The target is a DUF86 domain-containing protein from the Bacteroidota/Chlorobiota group.

Target sequence: MGKNIEKTKFKEYAKEIVDMLERAKSRLIFSYNKVADFINSETDFDDDQLEIIESMCSRFARLNDILLQKAFRFLDIYELNGYDFSVPHRINMAMKRKLIDDELEFKYIRELRNEIAHNYATDYYIELFKEIYKYTPKLLEIVDKTKQYIRKKIIGE

Starting binder sequence: RFYLTEEDKELLELKLSLLQRKLEENPDDPEIEKKIRIAKAILAYFDEHNGGSDDDDDDDFFDDQ

A model of the two together, with the target as the first chain:
């Protein structure tokens, strides 16, 4: 414990980020498992199924945003290796930390997230939903690696 | 070059304080001195441009929003 209040505050902030990631991941997994029951066996979705799918999409977007806007940004500030905190730099640093193993795949995951924000009623509904479902396991993997990294490097577990 | 959020500024100020404390414990560590200079430069840039109005949720990727 000691006198190092700054280190304690960093650990508290890091724990909040890990908690945000855990909660958002759990909510996404819940929706993902429900979507799994019907996503591959149907060519059209009723209103109840669409509600479940939309919950998965919203949770996918939220987890994406926590990862990039909170977790990766925090790590770049904590390590402070330079002056650049842009999204491209955050992705490069995540690659170096081995949190992301395929840069183009992650950029595609971000494109899917952006489509959720701009998509209201287009022919892309079904294809977008299936792509989000397909890439959810990869997003979850990146989140798990990020949580483990923060725990080991900053929290000390 | 970029805009920082108020949260980013608060984290950088906290990091600077931690680095200054670590330098007192390790006075000749050039890596700590380097990071202190980086932190101070970023904070000075933030104060001059009063970037406080950073909006990085829609502008994180250049290609689409």
């Amino acid at each position: 414990m000691g006198k190092n209040i700054e280190k304690t505050k960093f650990k508290e902030y890091a724990k909040e980020i890990v908690d945000m990631l855990e909660r958002a991941k759990s909510r996404l997994i819940f929706s993902y498992n429900k979507v799994a029951d019907f996503i591959n066996s149907e060519t059209d979705f009723d209103d109840d199924q669409l509600e479940i799918i939309e919950s998965m999409c919203s949770r996918f977007a939220r987890l994406n945003d926590i990862l990039l806007q909170k977790a990766f940004r925090f790590l770049d500030i904590y390590e402070l290796n330079g002056y650049d905190f842009s999204v491209p730099h955050r992705i490069n640093m995540a690659m170096k930390r081995k949190l992301i193993d395929d840069e183009l795949e992650f950029k595609y995951i971000r494109e899917l997230r952006n489509e959720i924000a701009h998509n209201y009623a287009t022919d892309y509904y079904i294809e977008l939903f299936k792509e989000i479902y397909k890439y959810t396991p990869k997003l979850l993997e990146i989140v798990d690696k990020t949580k483990q990294y923060i725990r080991k490097k900053i929290i000390g577990e | 070059r970029f805009y920082l959020t108020e949260e980013d500024k608060e984290l950088l100020e906290l990091k600077l304080s931690l680095l200054q404390r670590k330098l007192e414990e390790n006075p000749d560590d050039p890596e700590i001195e380097k990071k202190i200079r980086i932190a101070k430069a970023i904070l000075a840039y933030f104060d001059e441009h009063n970037g406080g109005s950073d909006d990085d949720d829609d502008d994180d990727f250049f290609d689409d929003q």

All structures and outcomes here are computed predictions, and none has been checked by experiment.

Q: The starting binder is the first reference for comparison. Its L18, in helix 1, rests against target E6 and F10. What does L18R do?

A: Predicted affinity decreases sharply. The arginine leaves both partners and lies against target K7, so repulsion between positive charges is a likely cause, along with the lost packing.

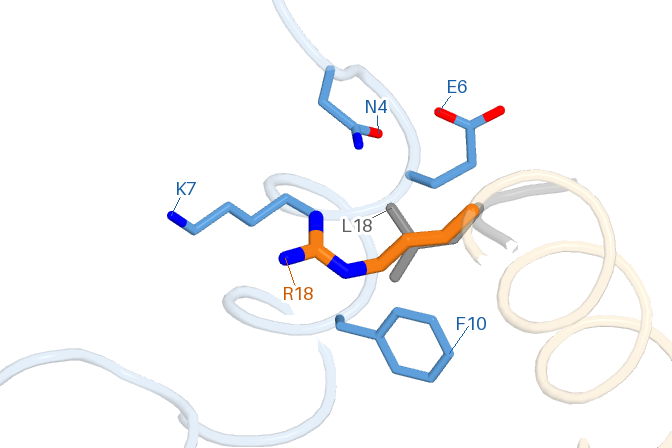
L18R near target N4, E6, K7 and F10, with the old side chain gray, the new one orange and target residues blue. Throughout, dashed lines are the polar contacts of just the one model drawn; some don't hold up in repeat predictions, and the text doesn't count them.

Q: Binder E7, also in helix 1, hydrogen-bonds to target Y13 and forms a salt bridge with K70. What if E7A is combined with L18P, which replaces the leucine touching target E6 and F10?

A: There is a large decrease in predicted affinity, and the binder cannot be placed reliably. Alanine cannot make the glutamate's polar bonds, and proline tends to break helices, so either could be responsible.

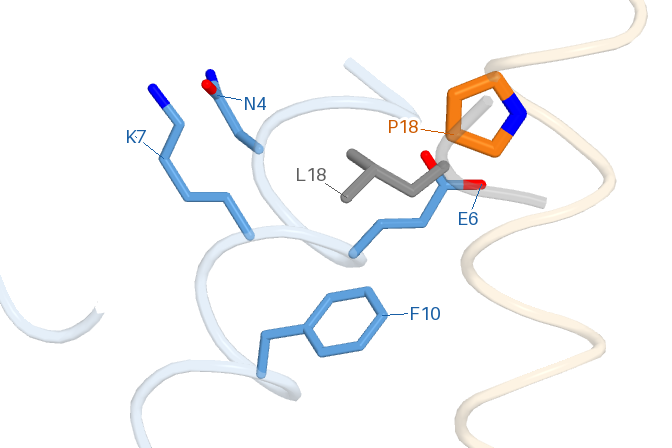
L18P with target N4, E6, K7 and F10.

Q: In the binder's loops, L4 grazes target F85, and D60 brushes target V87 and R110. How does a design with L4M and D60E fare?

A: Predicted affinity is about the same, although the pose shifts. M4 just reaches target R73, and E60 finds no lasting partner. The original contacts were probably too faint to matter much.

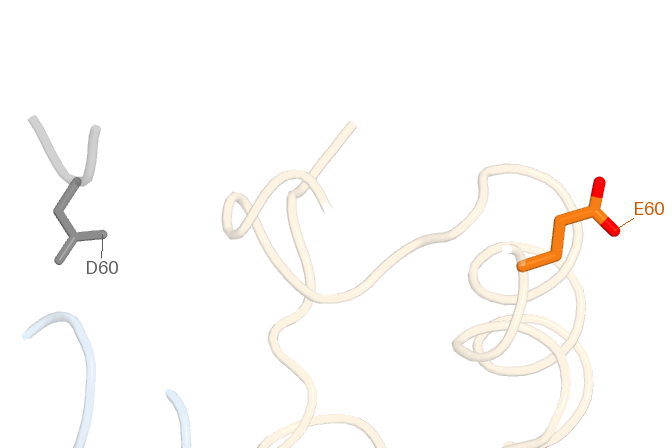
D60E, with the old binder overlaid on the new pose and no target residue close enough to draw.

Q: Neither D57 nor Q65, in the binder's tail, keeps hold of the target. What follows from D57E with Q65L?

A: Predicted affinity hardly moves. The longer acid and the hydrophobic leucine also stay unengaged, which likely explains why their chemistry matters little.

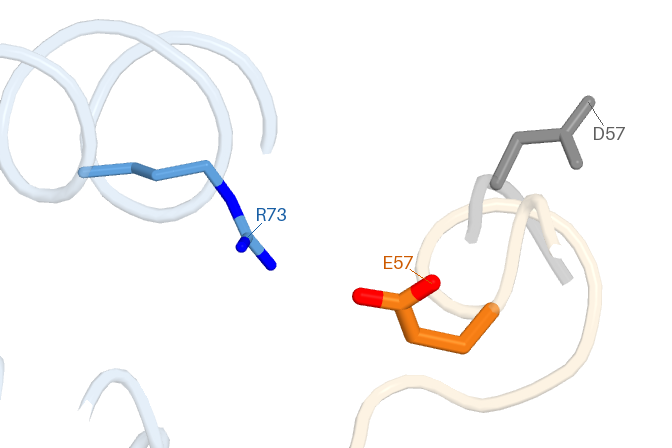
D57E near target R73, with the old binder overlaid on the new pose.

Q: Binder F2, in the opening loop, leans on target Y83, while I38 in helix 2 sits against target L80, G82 and Y83. What happens with F2L and I38N?

A: Predicted affinity decreases. L2 touches target F85 instead, and N38 keeps G82 and hydrogen-bonds to the backbone of L80. Both positions lose Y83, suggesting that a polar bond does not make up for the lost hydrophobic contact, though the substitutions cannot be judged separately.

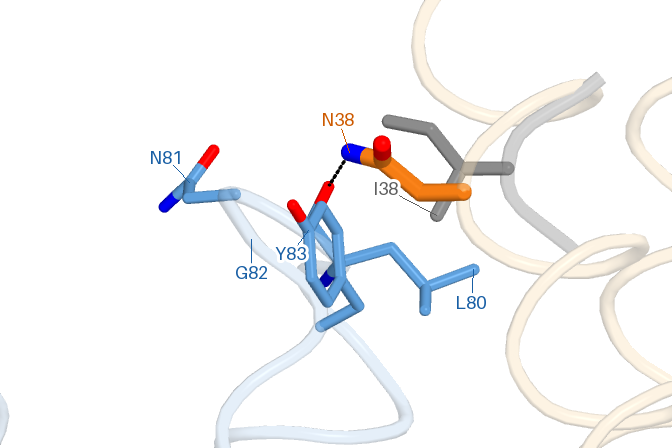
I38N with target L80, N81, G82 and Y83.

Q: Binder L18 still lies against target E6 and F10. What is the effect of L18Q?

A: Predicted affinity increases, and this design becomes the reference. Glutamine keeps both partners, and binder D59 now touches target Q69. An uncharged polar side chain may suit a spot flanked by target E6 and K7 better than leucine, although no new hydrogen bond appears to support that idea.

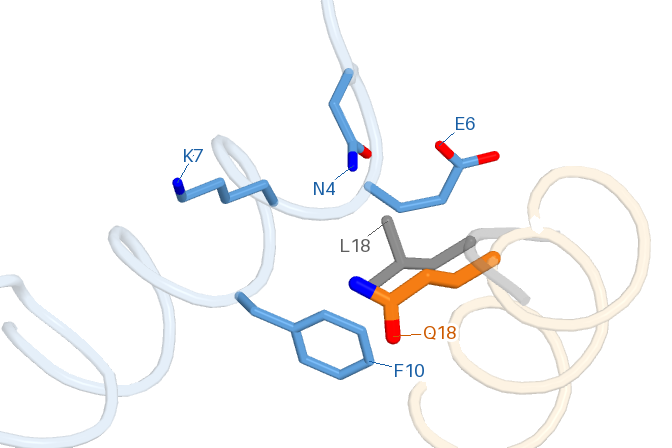
L18Q with target N4, E6, K7 and F10.

Q: With binder Q18 now beside target E6 and F10, what does Q18K do?

A: A steep decrease in predicted affinity follows, with no trustworthy pose from which to read contacts. Since arginine also fared badly, the likely problem is positive charge near target K7, despite the acidic E6 nearby.

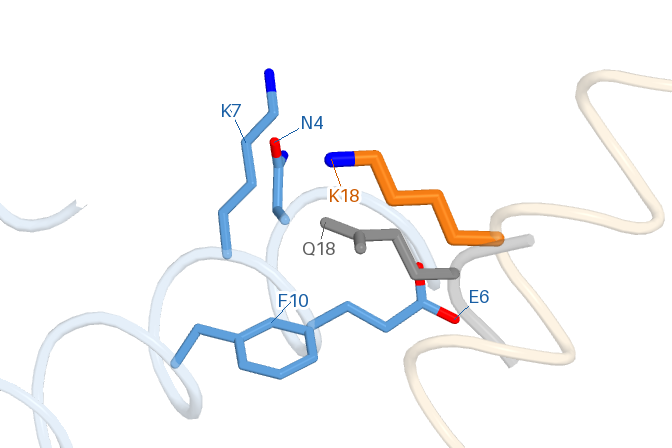
Q18K with target N4, E6, K7 and F10.

Q: In the reference, binder E10 in helix 1 hydrogen-bonds to target Y13, and binder F61 in the tail touches target D65. What comes of E10A with F61E?

A: Predicted affinity is essentially unchanged. Neither new residue engages the target, and binder D59 lets go of target Q69. These contacts seem dispensable, perhaps because they are peripheral.

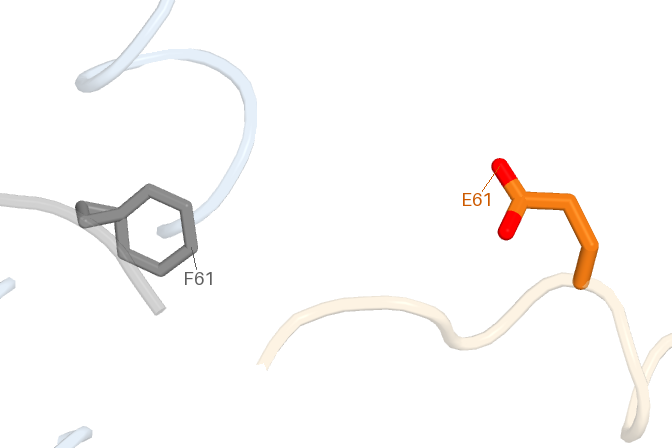
F61E, with the old binder overlaid on the new pose and no target residue within drawing range.

Q: Binder Y3, in the opening loop, makes a backbone hydrogen bond to target R73. How does Y3H compare?

A: Predicted affinity stays level. Histidine keeps the bond, as expected of an interaction that uses the main chain.

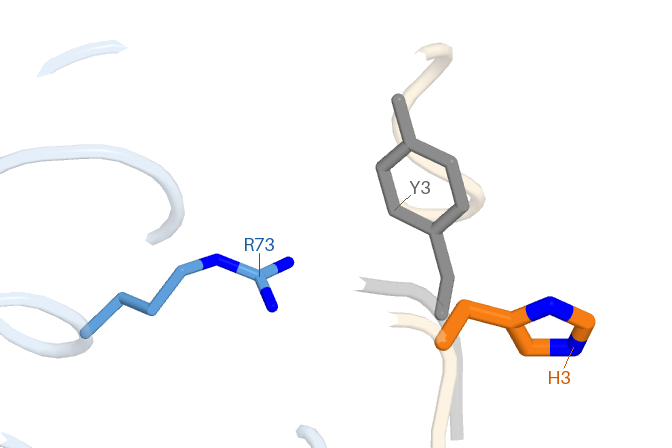
Y3H beside target R73.

Q: F62, in the binder's tail, has no regular partner on the target. What does F62N change?

A: It makes little difference to predicted affinity, and the substitution is not kept. N62 is also unengaged, so the aromatic ring was probably contributing little. The contact between binder D59 and target Q69 again disappears without evident cost.

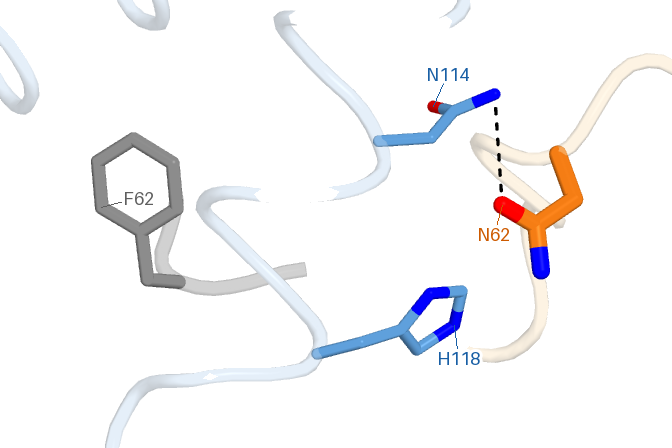
F62N near target N114 and H118, with the old binder overlaid on the new pose.

Q: Binder L14, in helix 1, nestles against target E6, K9 and F10. What is the result of L14V?

A: Predicted affinity decreases greatly. Valine keeps those partners and adds target M1, but neighbouring packing suffers: binder K15 loses it with target Y78, and binder S17 and Q18 with target E6. Binder E7 also comes near the like-charged target E16. The shorter, beta-branched side chain may seat the helix less well.

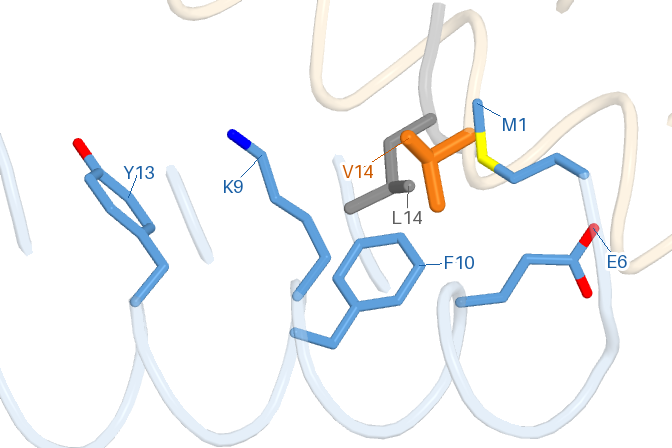
L14V with target M1, E6, K9, F10 and Y13.

Q: Q65 ends the binder chain and makes no lasting contact with the target. What about Q65N?

A: Predicted affinity remains much as it was. The shorter amide is equally unattached, and binder D59 parts from target Q69, apparently harmlessly.

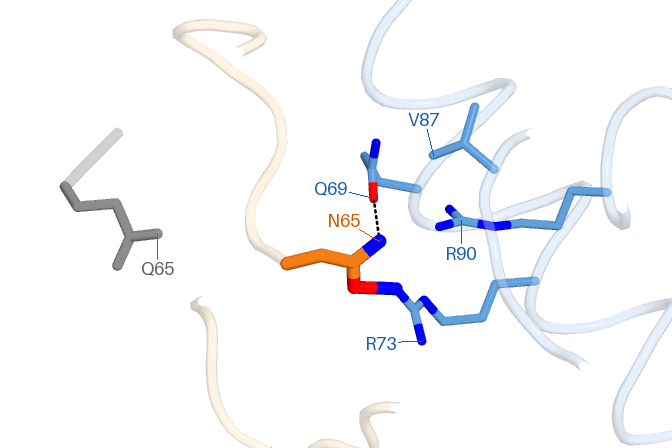
Q65N near target Q69, R73, V87 and R90, with the old binder overlaid on the new pose.

Q: Binder Y3 bonds through its backbone to target R73, whereas D28, in the loop between the binder's helices, has no stable partner. What do Y3H and D28G do together?

A: No clear change in predicted affinity results. H3 now only grazes target R73, and G28 stays free of the target, so even that backbone bond appears optional.

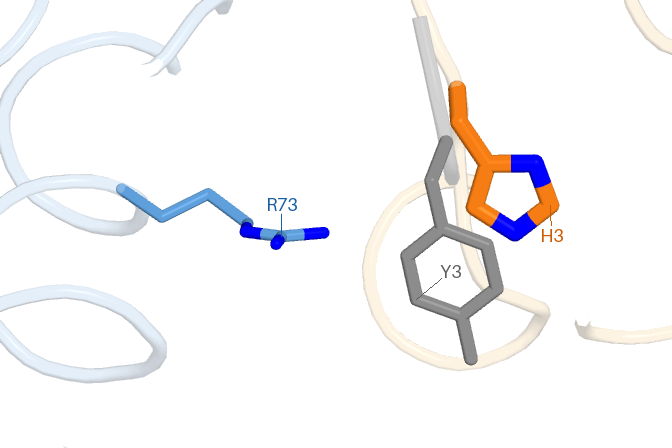
Y3H with target R73.

Q: Binder I42, in helix 2, lies against target Y83 and F85, while binder F62 is unengaged. How does I42L with F62N fare?

A: Predicted affinity increases, and both substitutions pass into the new reference. L42 keeps the aromatic partners, binder F2 gains target F85, and N62 remains free. Because F62N alone was neutral, I42L is the probable source of the gain. With its branch farther from the backbone, leucine may fit these rings better.

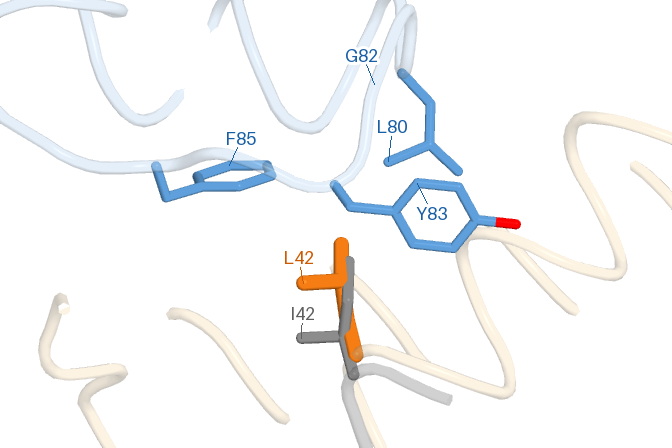
I42L with target L80, G82, Y83 and F85.

Q: Binder S17, in helix 1, touches and hydrogen-bonds to target E6, and binder L42 contacts target Y83 and F85. What happens with S17A and L42N?

A: The decrease in predicted affinity is large. A17 still touches target E6 but cannot make the hydrogen bond. N42 retains only target F85, which binder F2 loses. The missing bond and the reduced hydrophobic cover could both contribute.

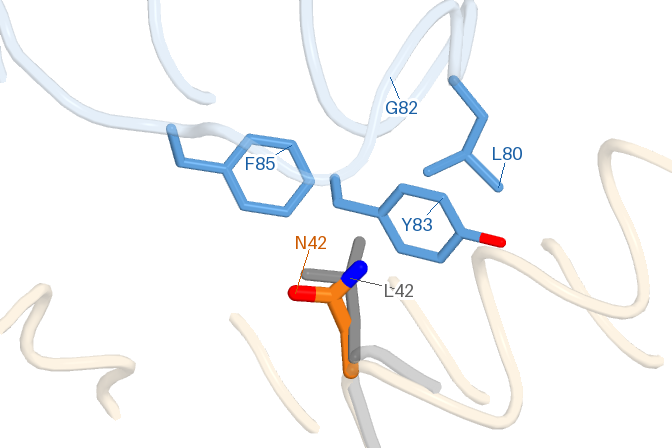
L42N with target L80, G82, Y83 and F85.

Q: Binder Y3 has its backbone bond to target R73 in this reference too. What does Y3H do here?

A: Predicted affinity holds roughly steady, and the bond persists. In the tail, binder D60 gains contact with target V87 and a salt bridge to R90, and binder F61 meets target D65. These additions bring no evident benefit, perhaps because the tail is mobile.

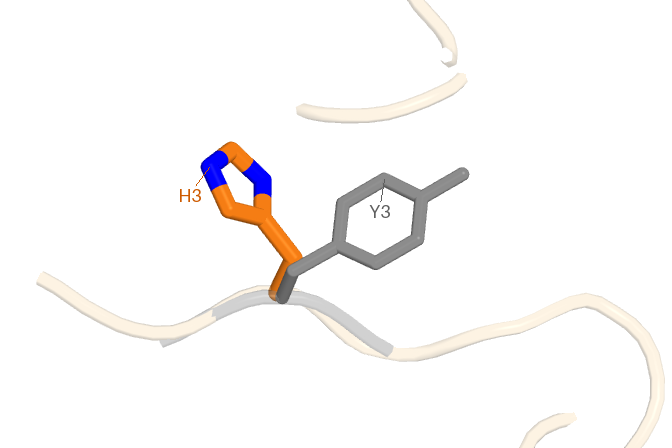
Y3H, with no target residue near enough to show.

Q: Binder D8, in helix 1, forms a salt bridge with target R73 and touches I77. What if D8S accompanies L42N, replacing the leucine against target Y83 and F85?

A: Predicted affinity decreases. S8 touches target R73 without the charge pairing. N42 keeps target F85 and hydrogen-bonds to the backbone of Y83, but binder F2 loses target D84 and F85, and binder A41 loses Y83. Both designs containing N42 fare worse, hinting that this position prefers a hydrophobic residue, though neither isolates it.

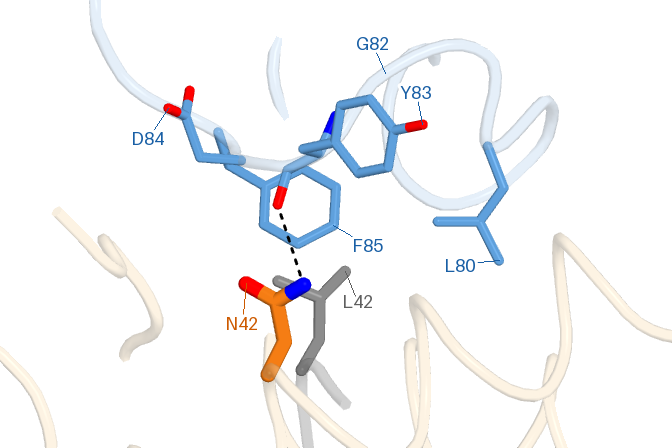
L42N with target L80, G82, Y83, D84 and F85.

Q: Binder L14 still sits against target E6, K9 and F10. How does L14V behave now that the reference carries L42 and N62?

A: Predicted affinity decreases, though less steeply than before. Valine again keeps the same partners, while binder S17 loses its packing with target E6 and binder Q18 loses F10. A new backbone hydrogen bond between binder Q18 and target E6 does not compensate. Leucine's shape may be what keeps its neighbours in position.

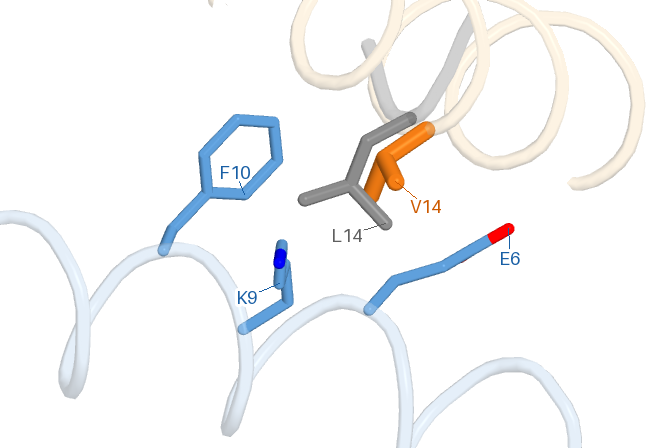
L14V with target E6, K9 and F10.

Q: Binder Q65 still has no settled contact with the target. What does Q65N do in this reference?

A: Predicted affinity is practically unchanged. Asparagine also finds no partner, consistent with a chain end that lies outside the interface.

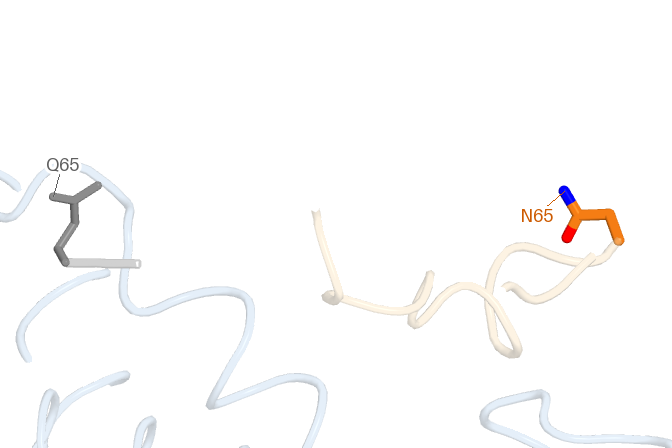
Q65N, with the old binder overlaid on the new pose and no target residue close enough to draw.

The best design overall carries L18Q, I42L and F62N. Its predicted affinity is much higher than that of the starting binder, and its interface is modelled with confidence.

Final binder sequence: RFYLTEEDKELLELKLSQLQRKLEENPDDPEIEKKIRIAKALLAYFDEHNGGSDDDDDDDFNDDQ

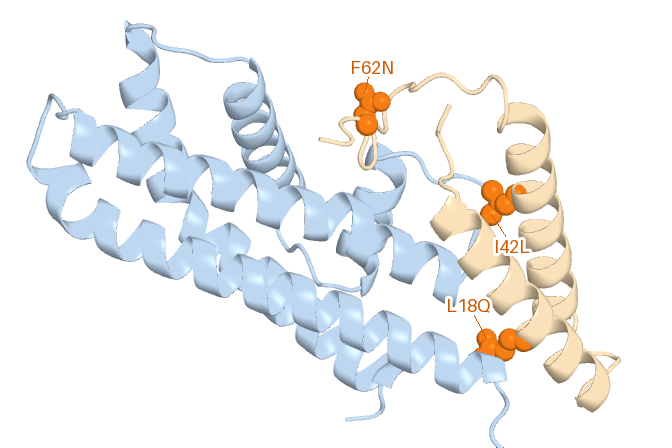
The whole final complex, with the target pale blue, the binder pale orange and side chains that differ from the start as orange spheres.

Along binder helix 1, the predictions favor leucine at 14 against target E6, K9 and F10, and uncharged glutamine at 18 beside E6 and F10. The best design also retains binder E7 and D8, paired with target K70 and R73, and binder S17, bonded to target E6, though these were changed only alongside other positions. Binder L11, L12, K15, R21 and K35 also make contacts, but were never varied.

At the target loop containing L80, Y83 and F85, the predictions favor hydrophobic side chains: leucine at binder position 42 and, less certainly, the existing I38 and F2. They argue against positive charge at binder position 18, valine at 14 and probably proline within helix 1 or asparagine at 38 or 42. Binder positions 3, 10 and 28 and the tail tolerate the substitutions tried, with little predicted gain.